Design review of a minibinder against ribosomal protein eS24

The target is eS24, a protein of the small ribosomal subunit, from Candidatus Thermoplasmatota. Its site spans several strands, the adjoining loops and helical segments, and mixes nonpolar and charged side chains.

Target sequence: MGLSMELVDRRENKLLRRLELRLKVFHPGMPTPSRKDVKALVAANLGVPEDRVIVAYVKTPFGTDYSKAYVKVYESVEDAKKIEPDYVLRRNGLIGGE

Starting binder, 82 residues in three helices: MSIEEKRKYARLLGPTLLEQLKKDRKMYREEEEEEGEEEEEEEEEEERYFKVYNEIMEEIDKMDPEEFKEMFEEEIEEIEQL

Folding the sequences together gives this model.
């Protein structure tokens, strides 16, 4: 288990039926974690199904061993599918290919 | 709360919802510029966000006034302080 996270900011958005999270993800000695890695980490930390978690972006500032991530946790998978663009859903594995 | 009062407050939440959807739009555009990938045209993107806005406002319109008050208590208090 090489990844850990620190919750920087948490905001409840009742209009969009989601939590909006800003995170630091620490990965010393490792490359930037994938969206899938961050999605699993957040789901495990919050005790929610991965399908409710949308990773919006993961950015590693130059010269650091941590990444900044913006993550949305919807009240339901159906809410995520209504609100998020298809290409975002596809990157997060909620819809897509084969 | 009366149904008329609920409808009044729900309409005042509309601009807030639009602003939040605009922020989502801007965030994703900034990320796409960095990666150089273009997945949606502006017209299709705008239509999708407008559809989302309408669906959410319709759901709010259907809420029972007591359910609405309980769910958006903080937002209502902010409006009343203006």
């Amino acid at each position: 288990m090489g990844l850990s996270m620190e919750l920087v900011d948490r905001r409840e958005n009742k209009l969009l039926r989601r939590l909006e999270l800003r995170l630091k993800v620490f990965h010393p000695g490792m490359p930037t974690p994938s969206r899938k890695d961050v999605k699993a980490l957040v789901a495990a930390n919050l005790g929610v199904p991965e399908d409710r978690v949308i990773v919006a972006y993961v950015k590693t500032p130059f010269g650091t061993d941590y990444s900044k991530a913006y993550v949305k946790v919807y009240e339901s998978v159906e809410d995520a599918k209504k609100i998020e663009p298809d290409y975002v859903l596809r990157r997060n594995g909620l819809i897509g290919g084969e | 709360m009366s149904i008329e009062e609920k409808r009044k407050y729900a309409r005042l939440l509309g601009p807030t919802l639009l602003e939040q959807l605009k922020k989502d739009r801007k965030m994703y555009r900034e990320e796409e510029e960095e990666e150089g990938e273009e997945e949606e045209e502006e017209e299709e993107e705008e239509e999708r966000y407008f559809k989302v806005y309408n669906e959410i406002m319709e759901e709010i319109d259907k809420m029972d006034p007591e359910e609405f008050k309980e769910m958006f208590e903080e937002e209502i208090e902010e409006i009343e302080q203006l």

All structures and effects on binding here are a prediction model's estimates, not measurements. Each mutant is made from the best design so far, called the parent. Mutations are always in the binder, and three-letter names denote target residues unless marked as the binder's.

The first mutant changes arginine 48 to glutamate, glutamate 55 to tyrosine and phenylalanine 72 to glutamate. The arginine hydrogen-bonds to the Ile83 backbone and rests on Pro85, the glutamate grazes Lys82, and the phenylalanine covers Lys14 and Leu15. This variant is predicted to lose affinity. The tyrosine reaches Asp79, Lys82 and Ile83, but both new glutamates largely leave the target, which probably outweighs that gain.

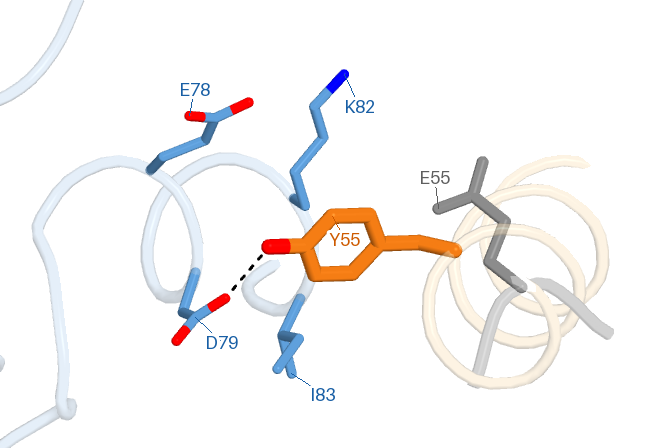
Glutamate 55 to tyrosine near Asp79, Lys82 and Ile83, with the old side chain gray, the new one orange and target residues blue. Throughout, dashed lines are the polar contacts of just the one model drawn; the discussion ignores those that don't recur across predictions.

Another mutant of the starting design takes arginine 48 to phenylalanine, valine 52 to isoleucine and isoleucine 56 to threonine. The valine sits on Ile83, while the isoleucine skims Leu15, Leu16, Arg17 and Ile83. In the model, the binder appears to bind less tightly. Positions 48 and 52 both meet Ile83, but the backbone hydrogen bond is gone, and the small, polar threonine may suit its mostly nonpolar surroundings poorly.

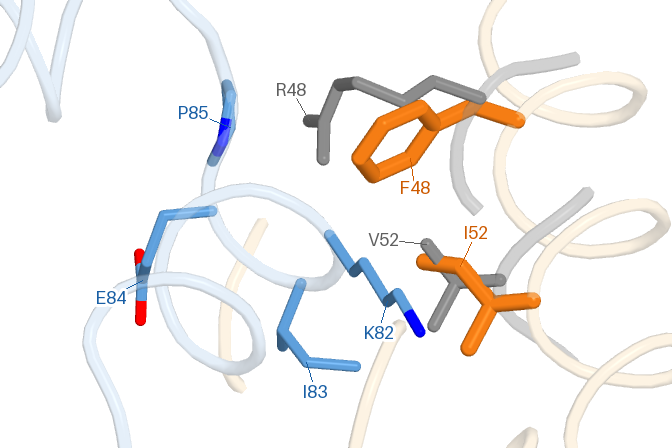
Arginine 48 to phenylalanine and valine 52 to isoleucine, with target residues Lys82 through Pro85.

Next come glutamate 31 to methionine, glutamate 32 to tyrosine and glutamate 40 to methionine. The first touches Tyr57 and pairs with Lys59, the second hydrogen-bonds to Tyr87, and the third brushes Pro85 and Tyr87. Predicted binding improves, and this mutant becomes the parent. Methionine 31 lies on Tyr57, tyrosine 32 meets Tyr87 and bonds to the Ala56 backbone, and methionine 40 finds no stable partner. The target's aromatic rings plausibly prefer uncharged neighbors, even at the cost of a salt bridge.

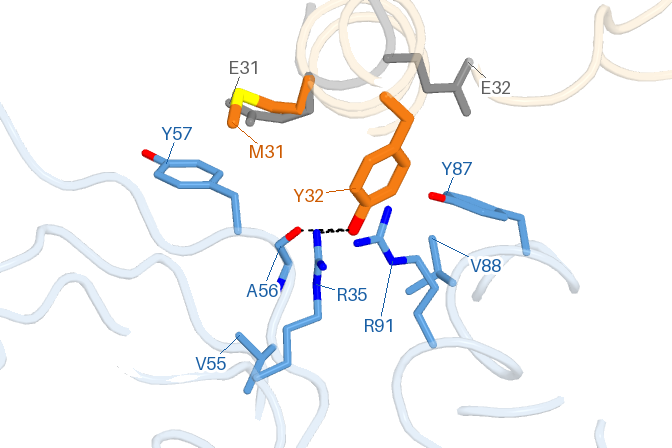
Glutamate 31 to methionine and glutamate 32 to tyrosine, near Ala56, Tyr57 and Tyr87.

Threonine 16 to leucine, tyrosine 28 to valine and glutamate 75 to histidine follow. The threonine touches Leu15 and the binder's glutamate grazes Lys14. The tyrosine lies against Ala56, Glu84, Pro85 and Val88, hydrogen-bonding to Lys72 and Glu84. The result is a predicted step backward from the parent. Leucine keeps Leu15 and histidine gains Asn13 through Leu15, but valine retains only Pro85 and Val88. Losing the tyrosine's reach and hydroxyl is the likeliest cost.

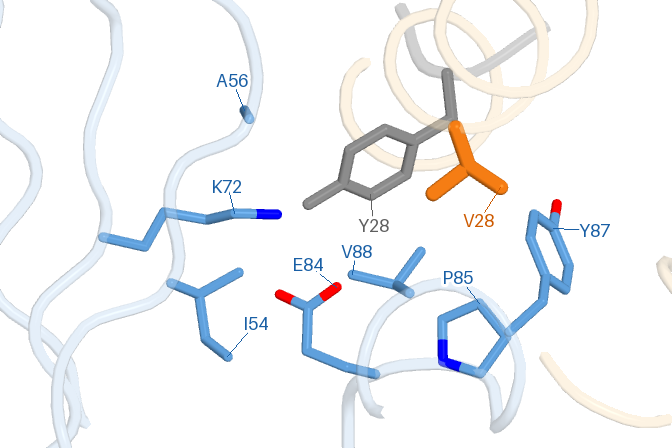
Tyrosine 28 to valine among Ala56, Lys72, Glu84, Pro85 and Val88.

A further mutant converts leucine 17 to methionine, tyrosine 32 to leucine and methionine 71 to tyrosine. The leucine contacts Leu15 and Leu16, the tyrosine Ala56 and Tyr87, and the methionine's backbone bonds to Lys14. This variant is expected to keep its affinity, and the parent stays. Methionine 17 preserves both contacts, leucine 32 keeps only Tyr87, and tyrosine 71 adds hydrogen bonds to the Lys14 backbone and the target's Glu75. Gains and losses may cancel.

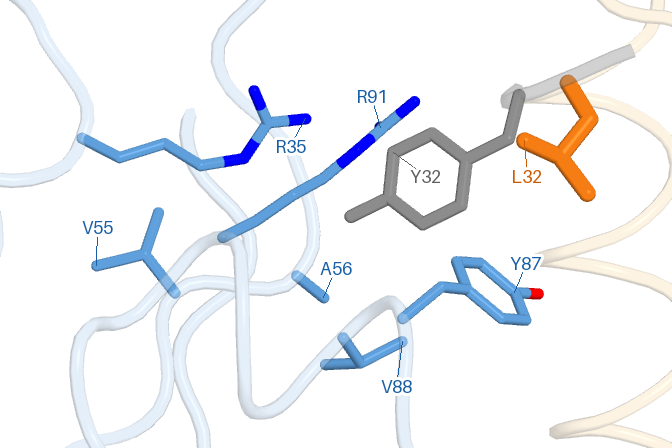
Tyrosine 32 to leucine, near Ala56 and Tyr87.

Glutamine 20 to tyrosine, methionine 31 to tyrosine and tyrosine 32 to phenylalanine replace side chains that engage Asn13, Tyr57, and Ala56 with Tyr87, respectively. The modelled binder appears to bind just as tightly, so the parent is retained. Tyrosine 20 trades a hydrogen bond for packing on Arg11, Asn13, Leu15 and Leu16, and tyrosine 31 adds Arg35. Phenylalanine keeps Tyr87, again suggesting that nonpolar bulk matters more at position 32 than the hydroxyl.

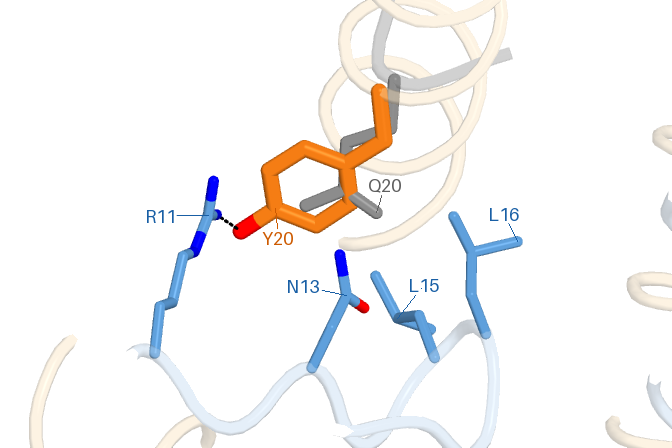
Glutamine 20 to tyrosine, with Arg11, Asn13, Leu15 and Leu16.

The next mutant carries arginine 25 to methionine, aspartate 61 to serine and methionine 71 to arginine. Only the last site engages the target, through its backbone bond to Lys14. Computed binding improves, and all three mutations are carried forward. Positions 25 and 61 remain off the interface, while arginine 71 adds a hydrogen bond to the Lys14 backbone and a salt bridge to the target's Glu75. These probably account for the gain, despite the like charge of nearby Arg17.

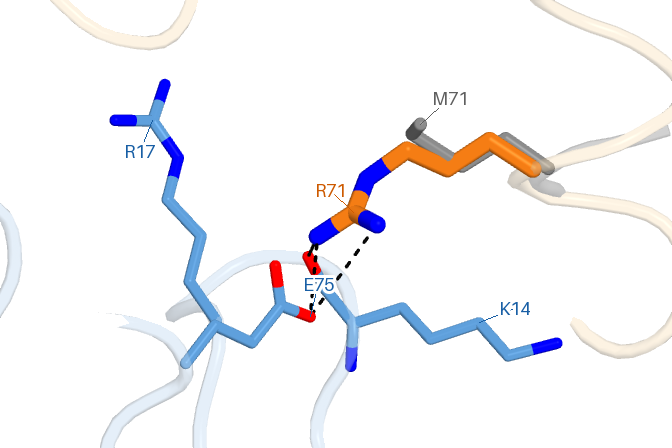
Methionine 71 to arginine, with the target's Lys14, Arg17 and Glu75.

Glutamate 37 to phenylalanine, valine 52 to methionine and glutamate 74 to tyrosine alter a salt bridge to Arg91, a contact with Ile83 and a glancing touch on Lys14. The prediction is a step backward from the parent. Phenylalanine still lies on Arg91 but cannot pair with its charge, a plausible cause. Methionine gains no new partner, and tyrosine has none.

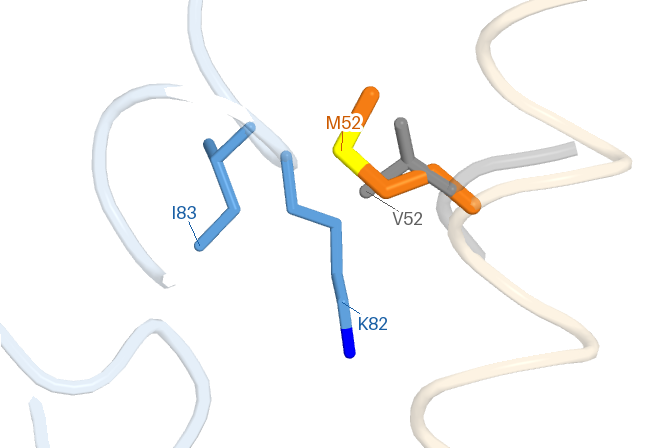
Valine 52 to methionine, beside Lys82 and Ile83.

Leucine 13 to valine, aspartate 24 to asparagine and arginine 71 to asparagine come next. The leucine touches Leu15, the aspartate pairs with Arg18 and Lys72, and the arginine links Lys14 and the target's Glu75. This variant loses a great deal of predicted affinity. Valine keeps Leu15, but asparagine 24 manages only a hydrogen bond to Lys72, and asparagine 71 hardly reaches Lys14. Two polar anchors weaken together, so their shares cannot be separated.

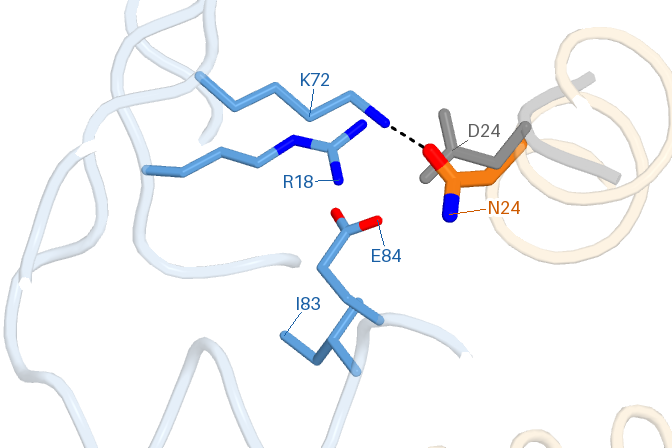
Aspartate 24 to asparagine, near Arg18, Lys72 and Glu84.

Isoleucine 3 to leucine and arginine 29 to lysine, both off the interface, accompany arginine 71 to tyrosine at the Lys14 and Glu75 contact. The binder appears in the model to bind just as tightly, and the parent stands. Tyrosine preserves the bonds to Lys14, lies against it and hydrogen-bonds to the target's Glu75. A long hydrogen-bond donor seems sufficient here, even without charge.

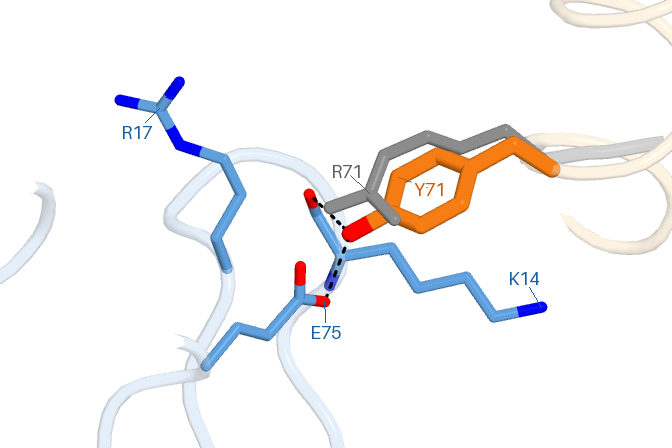
Arginine 71 to tyrosine, with the target's Lys14, Arg17 and Glu75.

Another mutant changes glutamate 39 to methionine, arginine 48 to phenylalanine and glutamate 59 to aspartate. The old residues respectively graze Tyr87, engage Ile83 and Pro85, and pair with Arg17 and Lys82. Predicted binding improves, making this the parent. Methionine settles on Tyr87, phenylalanine spreads over Ile83, Glu84 and Pro85, and aspartate keeps both salt bridges. Broader nonpolar cover is the likely benefit. The same phenylalanine reached only Ile83 in the earlier mutant predicted to be weaker, so its value may depend on its neighbors.

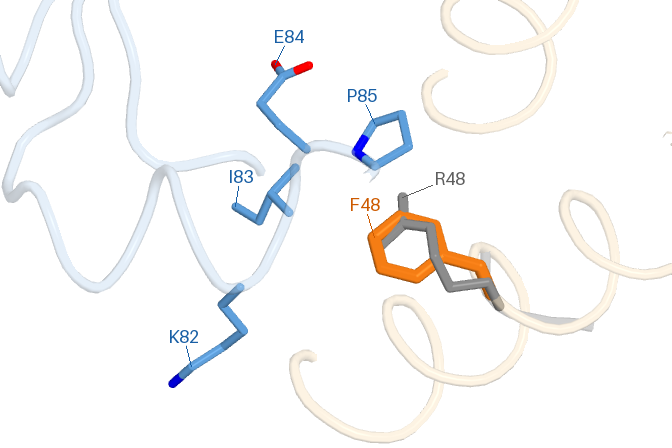
Arginine 48 to phenylalanine, with target residues Lys82 through Pro85.

Leucine 17 to alanine, methionine 27 to isoleucine and arginine 71 to glutamate follow. The leucine covers Leu15 and Leu16, the methionine spans Ala56, Tyr57 and Tyr70, and the arginine holds Lys14 and the target's Glu75. This is predicted to be a large step backward. Alanine keeps its partners with much less surface, isoleucine misses Ala56, and glutamate loses the bonds at position 71. Thinner packing probably compounds the lost anchor.

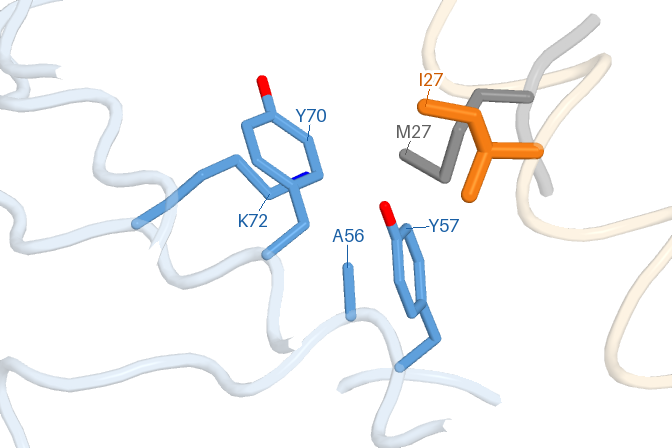
Methionine 27 to isoleucine, near Ala56, Tyr57 and Tyr70.

The next mutations are methionine 40 to leucine, tyrosine 49 to isoleucine and glutamate 73 to alanine. In this parent the methionine touches Pro85 and Tyr87, the tyrosine touches Pro85, and the glutamate has no partner. The variant keeps its predicted affinity and is not adopted. Leucine holds only Tyr87 and the other two make no lasting contact, while the binder's Met25 now meets Pro85. These peripheral contacts seem replaceable.

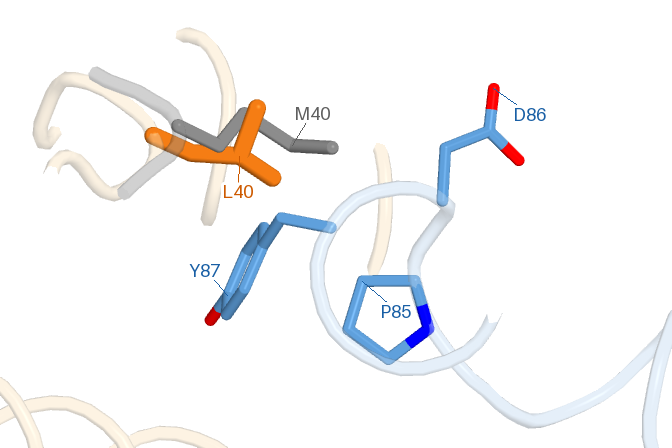
Methionine 40 to leucine, beside Pro85, Asp86 and Tyr87.

Leucine 13 to proline, leucine 17 to glutamine and isoleucine 56 to methionine replace residues resting on Leu15, on Leu15 and Leu16, and on Ile83, respectively. The modelled binder appears to bind far less tightly. Proline leaves the target, glutamine gives up Leu16 while hydrogen-bonding to Asn13 and the Leu15 backbone, and methionine extends to Leu15 and Arg17. Proline may distort the first helix, and a polar amide is probably poor cover for the target's leucines.

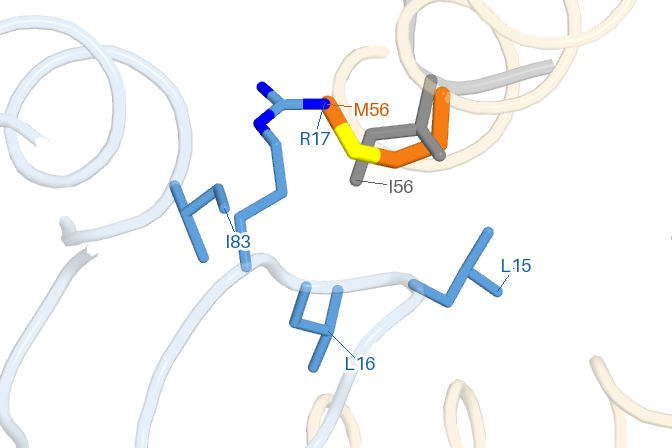
Isoleucine 56 to methionine, with Leu15, Leu16, Arg17 and Ile83.

Glutamate 45 to methionine, isoleucine 56 to phenylalanine and phenylalanine 72 to tyrosine affect a hydrogen bond to Tyr87, packing on Ile83, and packing on Lys14 and Leu15. Computed binding deteriorates sharply. Methionine loses contact, tyrosine keeps only Leu15, and the binder's Arg71 loses a backbone bond to Lys14. Phenylalanine 56 adds Leu15, Leu16 and Arg17, but its bulk may displace the third helix from that loop.

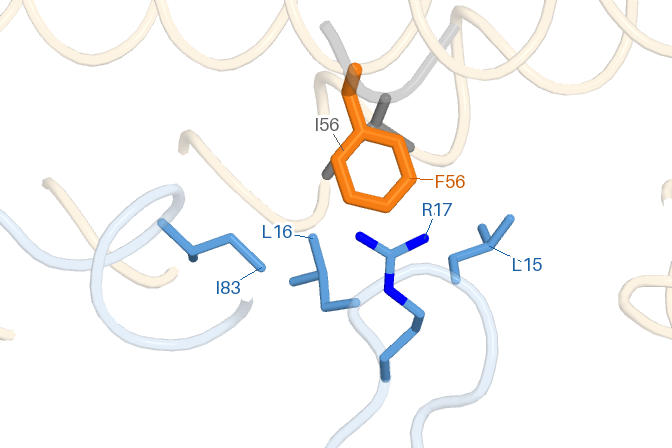
Isoleucine 56 to phenylalanine, with Leu15, Leu16, Arg17 and Ile83.

Aspartate 24 to glutamate, glutamate 55 to aspartate and arginine 71 to glutamate change the partner of Arg18 and Lys72, a light touch on Lys82, and the link to Lys14 and the target's Glu75. The outcome is a predicted step backward. Glutamate 24 keeps both salt bridges and aspartate 55 loses contact. Glutamate 71 drops the Lys14 bonds and faces the like charge of Glu75, the most likely cause.

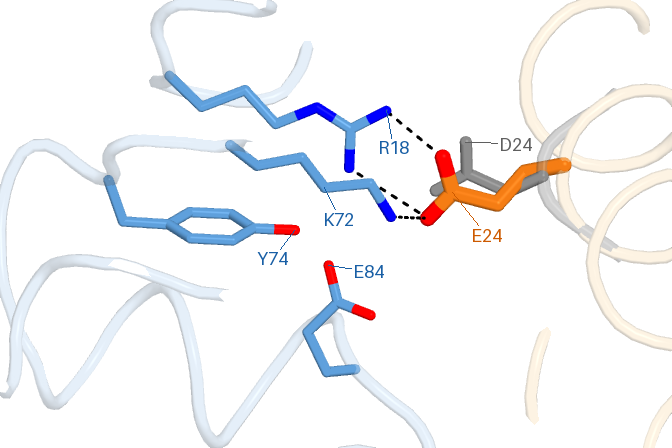
Aspartate 24 to glutamate, with Arg18, Lys72, Tyr74 and Glu84.

The best design is therefore the parent that gained methionine 39, phenylalanine 48 and aspartate 59. It also carries methionines 25, 31 and 40, tyrosine 32, serine 61 and arginine 71. It is predicted to bind far better than the start, with a confidently modelled interface.

Final sequence: MSIEEKRKYARLLGPTLLEQLKKDMKMYREMYEEEGEEMMEEEEEEEFYFKVYNEIMEDISKMDPEEFKERFEEEIEEIEQL

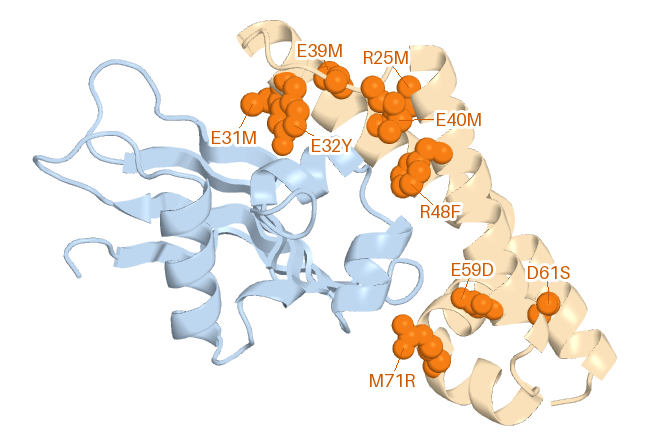
The whole final complex, with the target pale blue, the binder pale orange and side chains that differ from the start as orange spheres.

The predictions favor nonpolar cover on three target patches, though most evidence comes from combined mutations. Leu15 and Leu16 suit leucine at binder position 13, leucine or methionine at 17 and phenylalanine at 72. The surface around Ala56 and Tyr57 suits methionine 27, tyrosine 28 and a sizeable uncharged residue at 31. The stretch from Ile83 to Tyr87 suits nonpolar or aromatic residues at 32 and 39 and, in the right context, phenylalanine 48, with valine 52 and isoleucine 56 best left alone.

Around these patches, the model favors binder acids at 24 for Arg18 and Lys72, at 37 for Arg91, and at 59 for Arg17 and Lys82, plus arginine or tyrosine at 71 for Lys14 and the target's Glu75. It argues against an acid or short amide at 71, a small residue at 28, proline at 13, and alanine or glutamine at 17.